Q: An arginine, followed directly by a tyrosine, stands on a helix of the Anaeroplasma regulatory protein RecX, facing an antibody Fv.

The target is: MLVEKIEKTKKGMYKITVLGKEYLFSEDTIVEYRMTLGHETNEEELKNALKREELQSFYSKACSYQIRYAKGEVKVREYLKNKEVSKEGINQIIDKMKKNKILNDNDLIDSIILFLSRKGNGKALIKEKLYQRGFYKKDIEERMEYMDMEEYKNGLIKLYQKVSHKYDKYDPYIKKEKLKAYLLSRGYTYSEIVFLF

The starting Fv is: VH: QVQLVESGGGLVKPGGSLRLSCAASGFTFSNFEENWVRQAPGKGLEWVGRIENILGGVTTDHAAPVKGRFAISRDDSENTLYLQMNSLKTEDTAVYYCTTYLFGLIINLEEPIEVWGQGTMVTVSS VL: DIQMTQSPSSLSASVGDRVTITCRAGQSVGNDLNWYQQKPGKAPKLLIYAASDLASGVPSRFSGSGSGTDFTLTISSLQREDFATYYCQQEDDGSSFGGGTKVEIK

Predicted starting complex, target first:
Amino acid sequence: MLVEKIEKTKKGMYKITVLGKEYLFSEDTIVEYRMTLGHETNEEELKNALKREELQSFYSKACSYQIRYAKGEVKVREYLKNKEVSKEGINQIIDKMKKNKILNDNDLIDSIILFLSRKGNGKALIKEKLYQRGFYKKDIEERMEYMDMEEYKNGLIKLYQKVSHKYDKYDPYIKKEKLKAYLLSRGYTYSEIVFLF
Amino acid sequence: QVQLVESGGGLVKPGGSLRLSCAASGFTFSNFEENWVRQAPGKGLEWVGRIENILGGVTTDHAAPVKGRFAISRDDSENTLYLQMNSLKTEDTAVYYCTTYLFGLIINLEEPIEVWGQGTMVTVSS
Amino acid sequence: DIQMTQSPSSLSASVGDRVTITCRAGQSVGNDLNWYQQKPGKAPKLLIYAASDLASGVPSRFSGSGSGTDFTLTISSLQREDFATYYCQQEDDGSSFGGGTKVEIK
């Protein structure tokens, strides 16, 4: 089978024609496989070149997505699935992202736990927010065991101090009950908040 | 505080050249890709181009109307993005913005934000 | 460049109305679709990224849906501060914006 036509279509991309079918490759792929006019190719070579091109292109897109949005692996996989990348291709891209430290769910989870703790979020709310960001439930549970409990407690105390005066208009008993209800709504447990009262 | 500040805009004749700068502060500039977007007076938004960070190979991409005339570069040691504009045309008249996507932990937010500069005006007129 | 067709180009609405704006890409962009709000004399503000995810500080009355070629921005109950121009943007292949939708007070 011969490369019948080659034309530049956009920055760094070339369209080749083989047996009336069109293929789109980067310049690097054209050079690596010598896909110039009159080059003799076969279906296996074309399949391998297409696979190389697909993985390289989608790897770059996945990295940009992660750098922009700082999502967990579940969301990155969903992103690639929406781009119609094969399951094998997704696994290879994810593995490369991990090797290059672009995707590191445990480090990101730890950073978010610390951030949300300082902002006055209880464990239940922290776990829900992490789940929605695309982390695996197993990894969330594991990293929560290593959370900084001093920062977590300090975040609760700061939240209590900040909002307590907003309830000063109630008699002391009602104020106490409303503050308990508020802190529970922030994802804290009763056992975690009882020392404030 | 995260900030992008464009500069270098002004009045230039058709066929002239101009270089825009975008000074970044408050984040690790080298980690992020950067974009230029423009808006002609009274018109919609138009993407001009992008330069990737080092993990993306520091490659550039441009919208078709400016390809071959505009060049995007970055100086990570100076936290500065550049847009070199050559062979300027009257249709290049616009406010030019630089933009960056940031994850909110850098700027104390839960969700990502896209940071835009104030813009710099480029007028191409005889 | 991927053409982005946005409709309507303008609409009139009252506070409390449900507003729907559509965006069609000339080819599939997966979920690489953003929505922006721009008020006169201001830089655009990111509302929605990845077709449906809210950006920082964006009220929950904003929502995005769609994948591939057809996308929708919905404002469930329009507020006085929501009168603005809205743009879609694809980022699958380079980038390009839709023509915009001006939302005006009726």

What holds them together?

A: Every structure and binding effect here is computed, not measured. H: and L: mark the antibody's heavy and light chains, each numbered sequentially; unprefixed residues are the target's. The arginine, R68, pairs with H:E33 and L:E91. CDR-H3 covers Y69 and reaches F115, while light-chain acids meet K61, K71 and K83. Each variant is compared with the reference, the best design so far.

Q: What do H:N53->S, H:L102->F and L:D53->L do together?

A: Predicted binding is greatly reduced. L:D53 gives up the charge that pairs with K71, whereas the heavy-chain positions have little contact to lose. The variant cannot be placed reliably on the target, so the cause remains open.

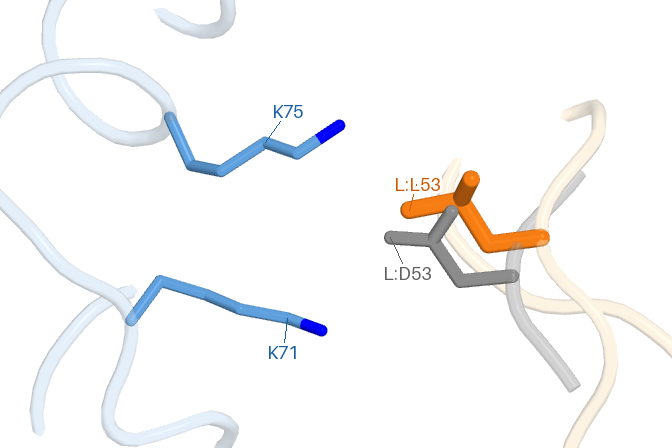
L:D53->L near K71 and K75, with the old side chain gray, the new one orange and target residues blue. Only one of the repeated predictions is pictured each time, with dashes for its possible hydrogen bonds; only those that persist from model to model count as bonds in the text.

Q: And H:E52->Q?

A: Predicted affinity increases, making this the reference. The CDR-H2 glutamate has no lasting partner, but glutamine hydrogen-bonds to S64, plausibly because an amide can donate as well as accept. The gain comes despite losing the L:D53 salt bridge to K71.

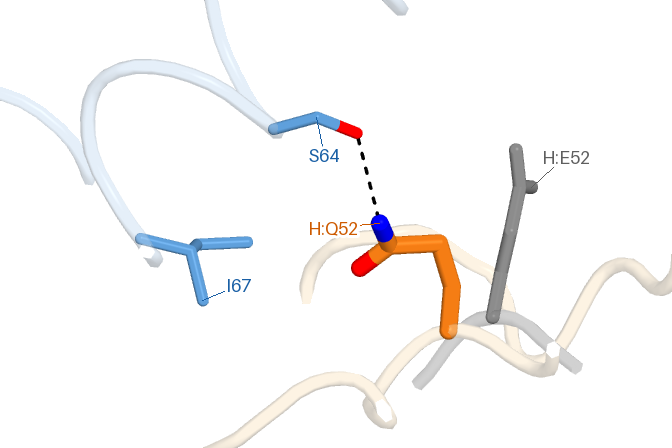
H:E52->Q beside S64 and I67.

Q: How about H:Y101->F, in CDR-H3?

A: It is predicted to be deleterious. Either ring lies against R68 and Y69, but H:L105 and H:N108 leave F115. The hydroxyl may help position the loop, though no bond from it to the target appears.

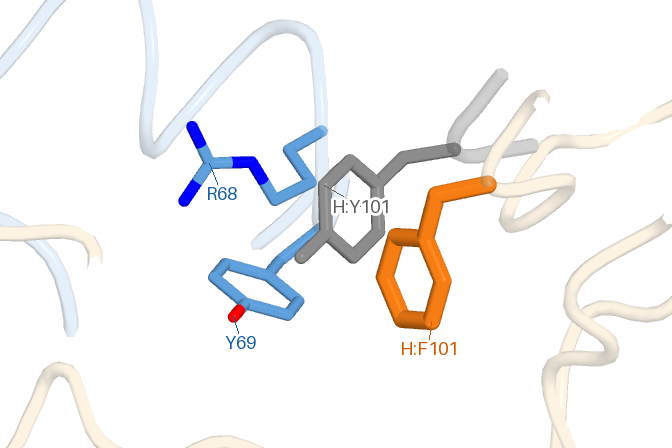
H:Y101->F with R68 and Y69.

Q: What of H:F32->K, H:N53->K and H:L109->F?

A: Predicted binding is improved, and all three enter the reference. H:L109 only grazes F115, while phenylalanine nestles among L108, S111, I112 and F115, a largely hydrophobic patch, and its backbone bonds to R133. Contact with I67 is gained at H:K32 and lost at H:K53. No single replacement can take the credit.

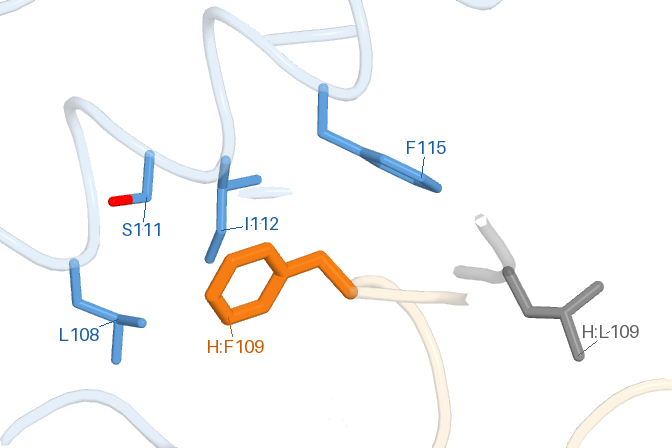
H:L109->F among L108, S111, I112 and F115, with the old binder superimposed on the new pose.

Q: Suppose H:E110->D comes with L:N31->I and L:D93->E?

A: The set is predicted to be beneficial and is carried forward. The shorter H:D110 pairs with K119, giving up L116, K129 and R133. In CDR-L1, L:I31 keeps N82 and adds nonpolar contact with Y79. In CDR-L3, the longer L:E93 reaches K61, where aspartate has no stable partner. Any of these may contribute.

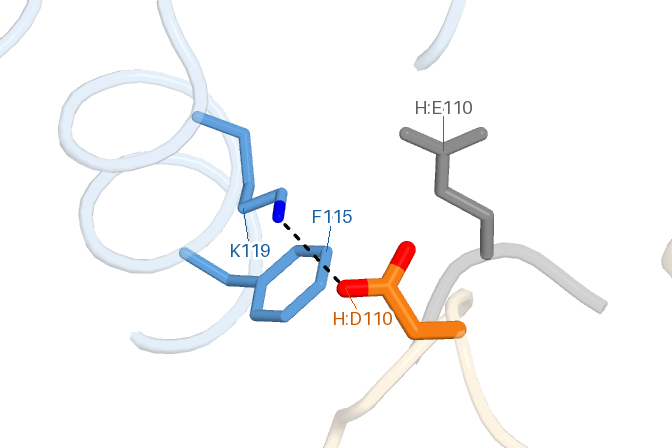
H:E110->D near F115 and K119, with the old binder superimposed on the new pose.

Q: What does L:D92->E do?

A: Predicted affinity decreases sharply. Glutamate keeps the salt bridges to K61 and K83, but L:E93 loses K61 and the L:V29 backbone loses its hydrogen bond to K83. The extra methylene probably disturbs a closely fitted network.

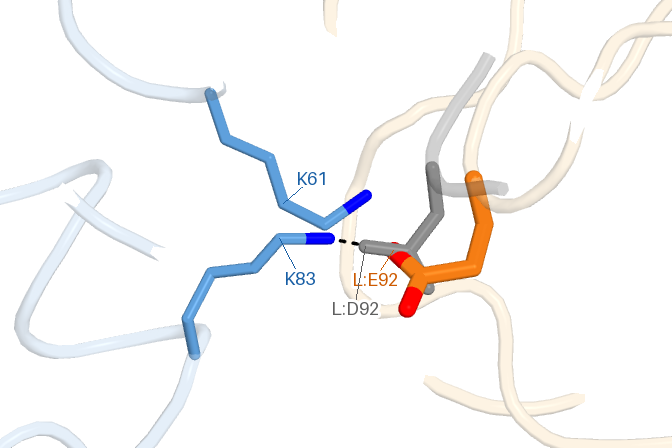
L:D92->E with K61 and K83.

Q: And H:F109->D, L:G30->Y and L:D92->W?

A: Predicted binding is reduced. Both new rings touch F58, and tryptophan also meets S57 and K61, but the L:D92 salt bridges vanish and the pose shifts. H:D109 abandons the hydrophobic patch, merely brushing K129. The new aromatic contacts apparently fail to repay these losses.

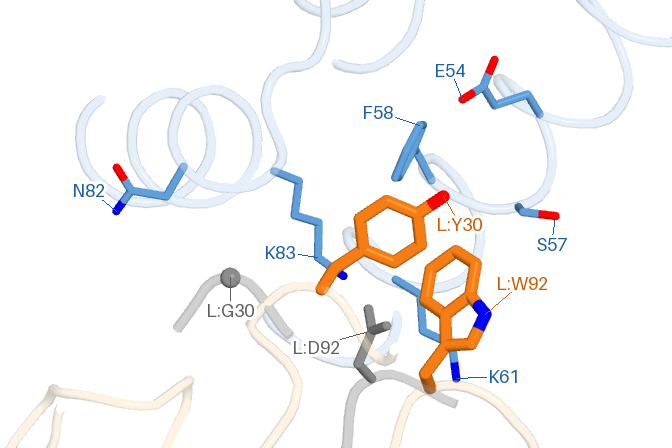
L:D92->W and L:G30->Y amid E54, S57, F58, K61, N82 and K83.

Q: How does H:Y101->D fare?

A: Predicted affinity decreases. Aspartate forms a salt bridge with R68 but gives up the ring's contact with R68 and Y69. Since the arginine already has acidic partners, another may be worth less than that packing.

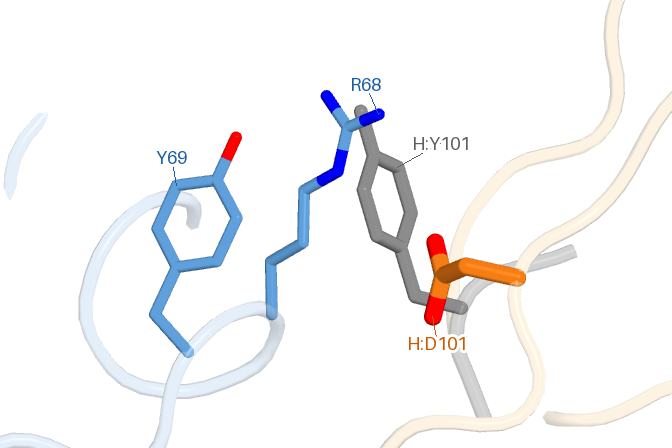
H:Y101->D next to R68 and Y69.

Q: What about H:F103->P?

A: It is predicted to be neutral, so the reference stays. Phenylalanine rests against Y69, A70 and R133; proline only skims I67, R68 and A70. New contacts along CDR-H3, including H:P112 with Y69, may compensate.

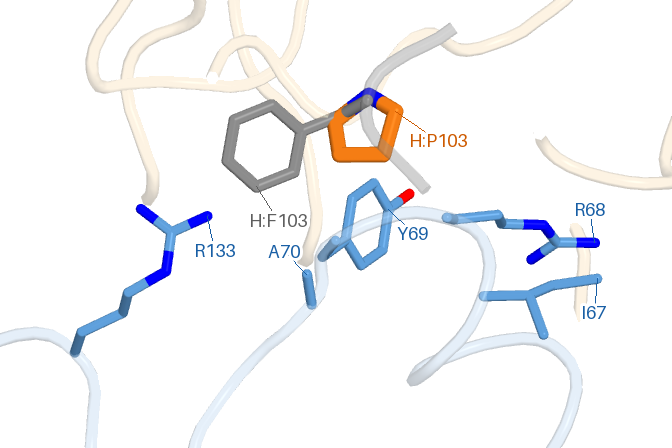
H:F103->P with I67, R68, Y69, A70 and R133.

Q: Take H:K32->F, L:G30->D and L:D92->Y. What happens?

A: Together they are predicted to be strongly deleterious. L:D30 gains a salt bridge to K83, but L:Y92 trades its bridges for a backbone bond to K61, and H:F32 loses I67. Blame cannot be divided, though the result fits a preference for L:D92.

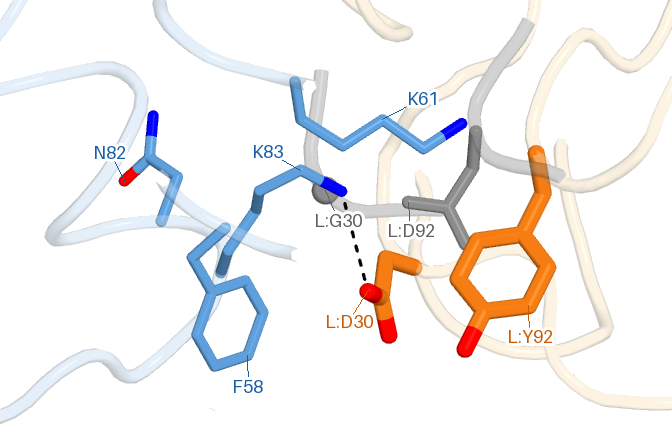
L:D92->Y and L:G30->D near F58, K61, N82 and K83.

Q: And H:L55->F, H:F109->K and L:E93->D?

A: Predicted binding is essentially unchanged, and none is kept. H:F55 extends its contact from N100 to K101 and I102, while H:K109 scarcely meets F115 and L:D93 loses K61. H:D110 picks up K129 and R133, so gains may offset losses.

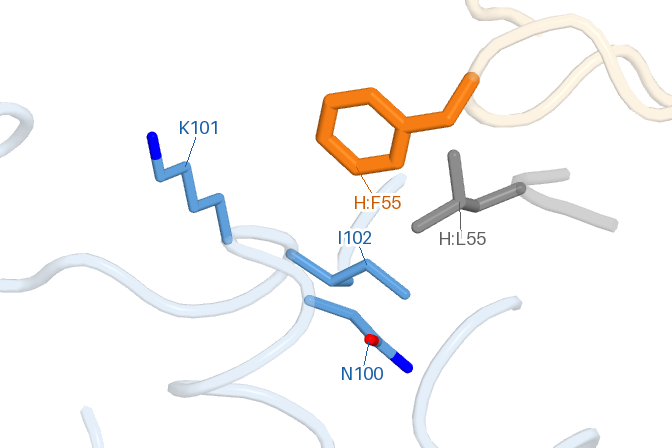
H:L55->F beside N100, K101 and I102.

Q: What follows from L:N34->Y?

A: Predicted affinity decreases steeply. Asparagine hardly reaches Y69; tyrosine presses against it and hydrogen-bonds to both R68 and Y69. However, H:Y101 loses Y69, and H:I107 loses L108 and I112. The larger side chain seems to crowd CDR-H3.

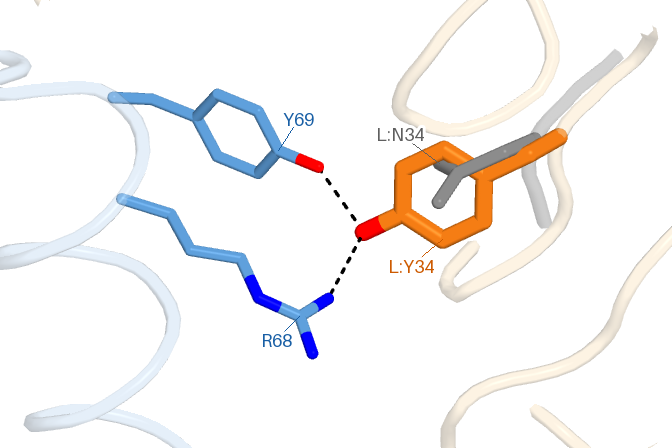
L:N34->Y with R68 and Y69.

Q: How do H:Y101->E, H:N108->I and H:D110->W compare with the reference?

A: The combination is predicted to be neutral and is not adopted. H:E101 swaps ring packing for an R68 salt bridge, H:I108 loosens contact with F115, and H:Q52 loses S64. H:W110 gives up K119 but spreads over I112, F115, L116, K129 and R133, perhaps balancing the account.

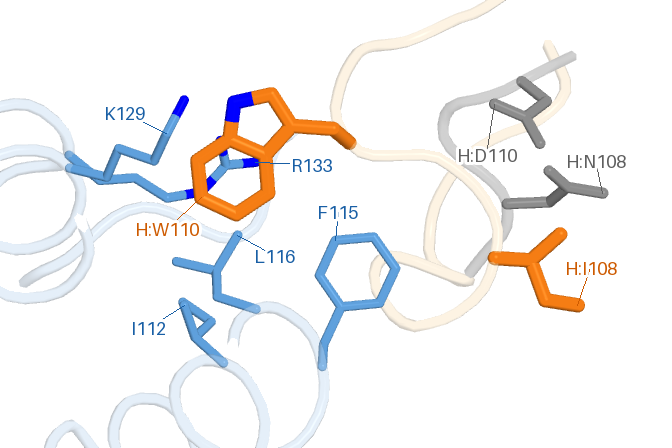
H:D110->W and H:N108->I near I112, F115, L116, K129 and R133, with the old binder superimposed on the new pose.

Q: What about H:N108->G, H:F109->Y and H:I113->V?

A: Predicted binding is about unchanged, leaving the reference in place. H:G108 and H:Y109 retain only faint contact with F115, and H:V113 loses Y69. H:D110 now engages F115, K129 and R133, suggesting that the loop has several workable arrangements.

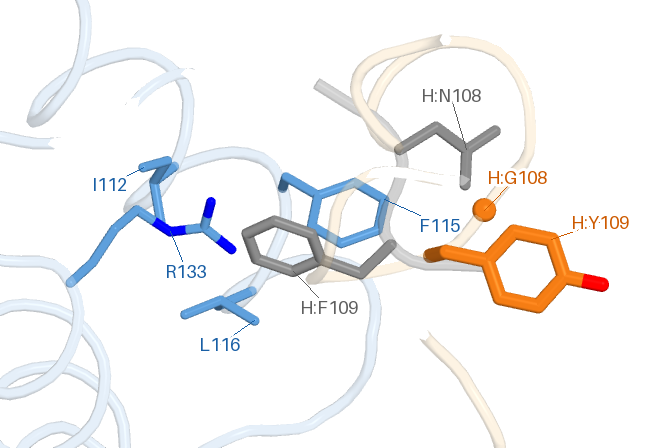
H:N108->G and H:F109->Y near I112, F115, L116 and R133.

Q: And H:I54->L?

A: The replacement is predicted to be neutral and is not retained. Both isomers sit against C63 and I67, so the branching pattern appears to matter little.

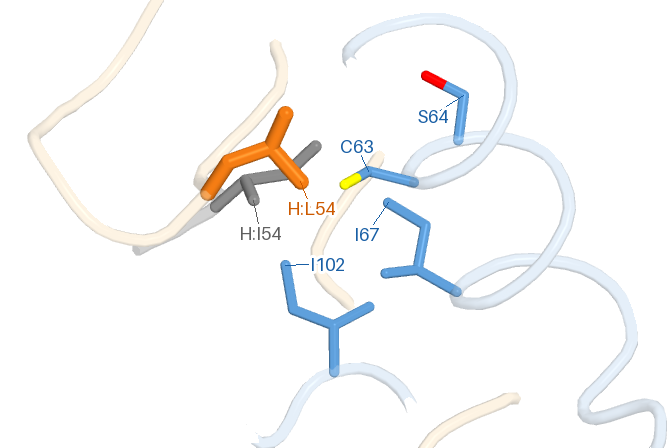
H:I54->L with C63, S64, I67 and I102.

Q: Which design comes out best?

A: It carries H:F32->K, H:E52->Q, H:N53->K, H:L109->F, H:E110->D, L:N31->I and L:D93->E. Its predicted binding is greatly improved over the start, and its interface is modelled with confidence.

Its sequence is: VH: QVQLVESGGGLVKPGGSLRLSCAASGFTFSNKEENWVRQAPGKGLEWVGRIQKILGGVTTDHAAPVKGRFAISRDDSENTLYLQMNSLKTEDTAVYYCTTYLFGLIINFDEPIEVWGQGTMVTVSS VL: DIQMTQSPSSLSASVGDRVTITCRAGQSVGIDLNWYQQKPGKAPKLLIYAASDLASGVPSRFSGSGSGTDFTLTISSLQREDFATYYCQQEDEGSSFGGGTKVEIK

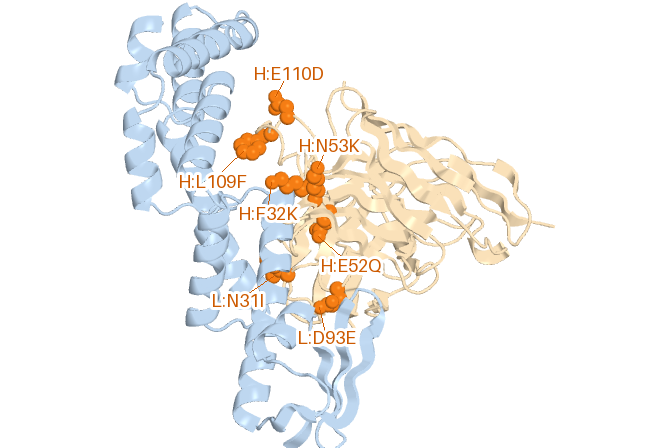
The final complex, with the target pale blue, the binder pale orange and side chains that differ from the start as orange spheres.

Q: What does this target want from a binder?

A: The predictions favor acids facing its basic residues: H:E33 and L:E91 at R68, and L:D32, L:D92 and L:E93 at K83 and K61, with aspartate specifically at L:D92. They also favor tyrosine at H:Y101 over R68 and Y69, and an amide at H:Q52 for S64.

Nonpolar side chains suit the rest: H:I54 at C63 and I67, L:I31 at Y79, and H:I107 and H:F109 on the patch around I112 and F115. That patch seems to accept several CDR-H3 arrangements, so H:F109 is not indispensable.

The predictions argue against lengthening L:D92 or making it aromatic, replacing H:Y101 alone with phenylalanine or aspartate, and putting tyrosine's bulk at L:N34. A new contact is of doubtful value when it displaces its neighbors.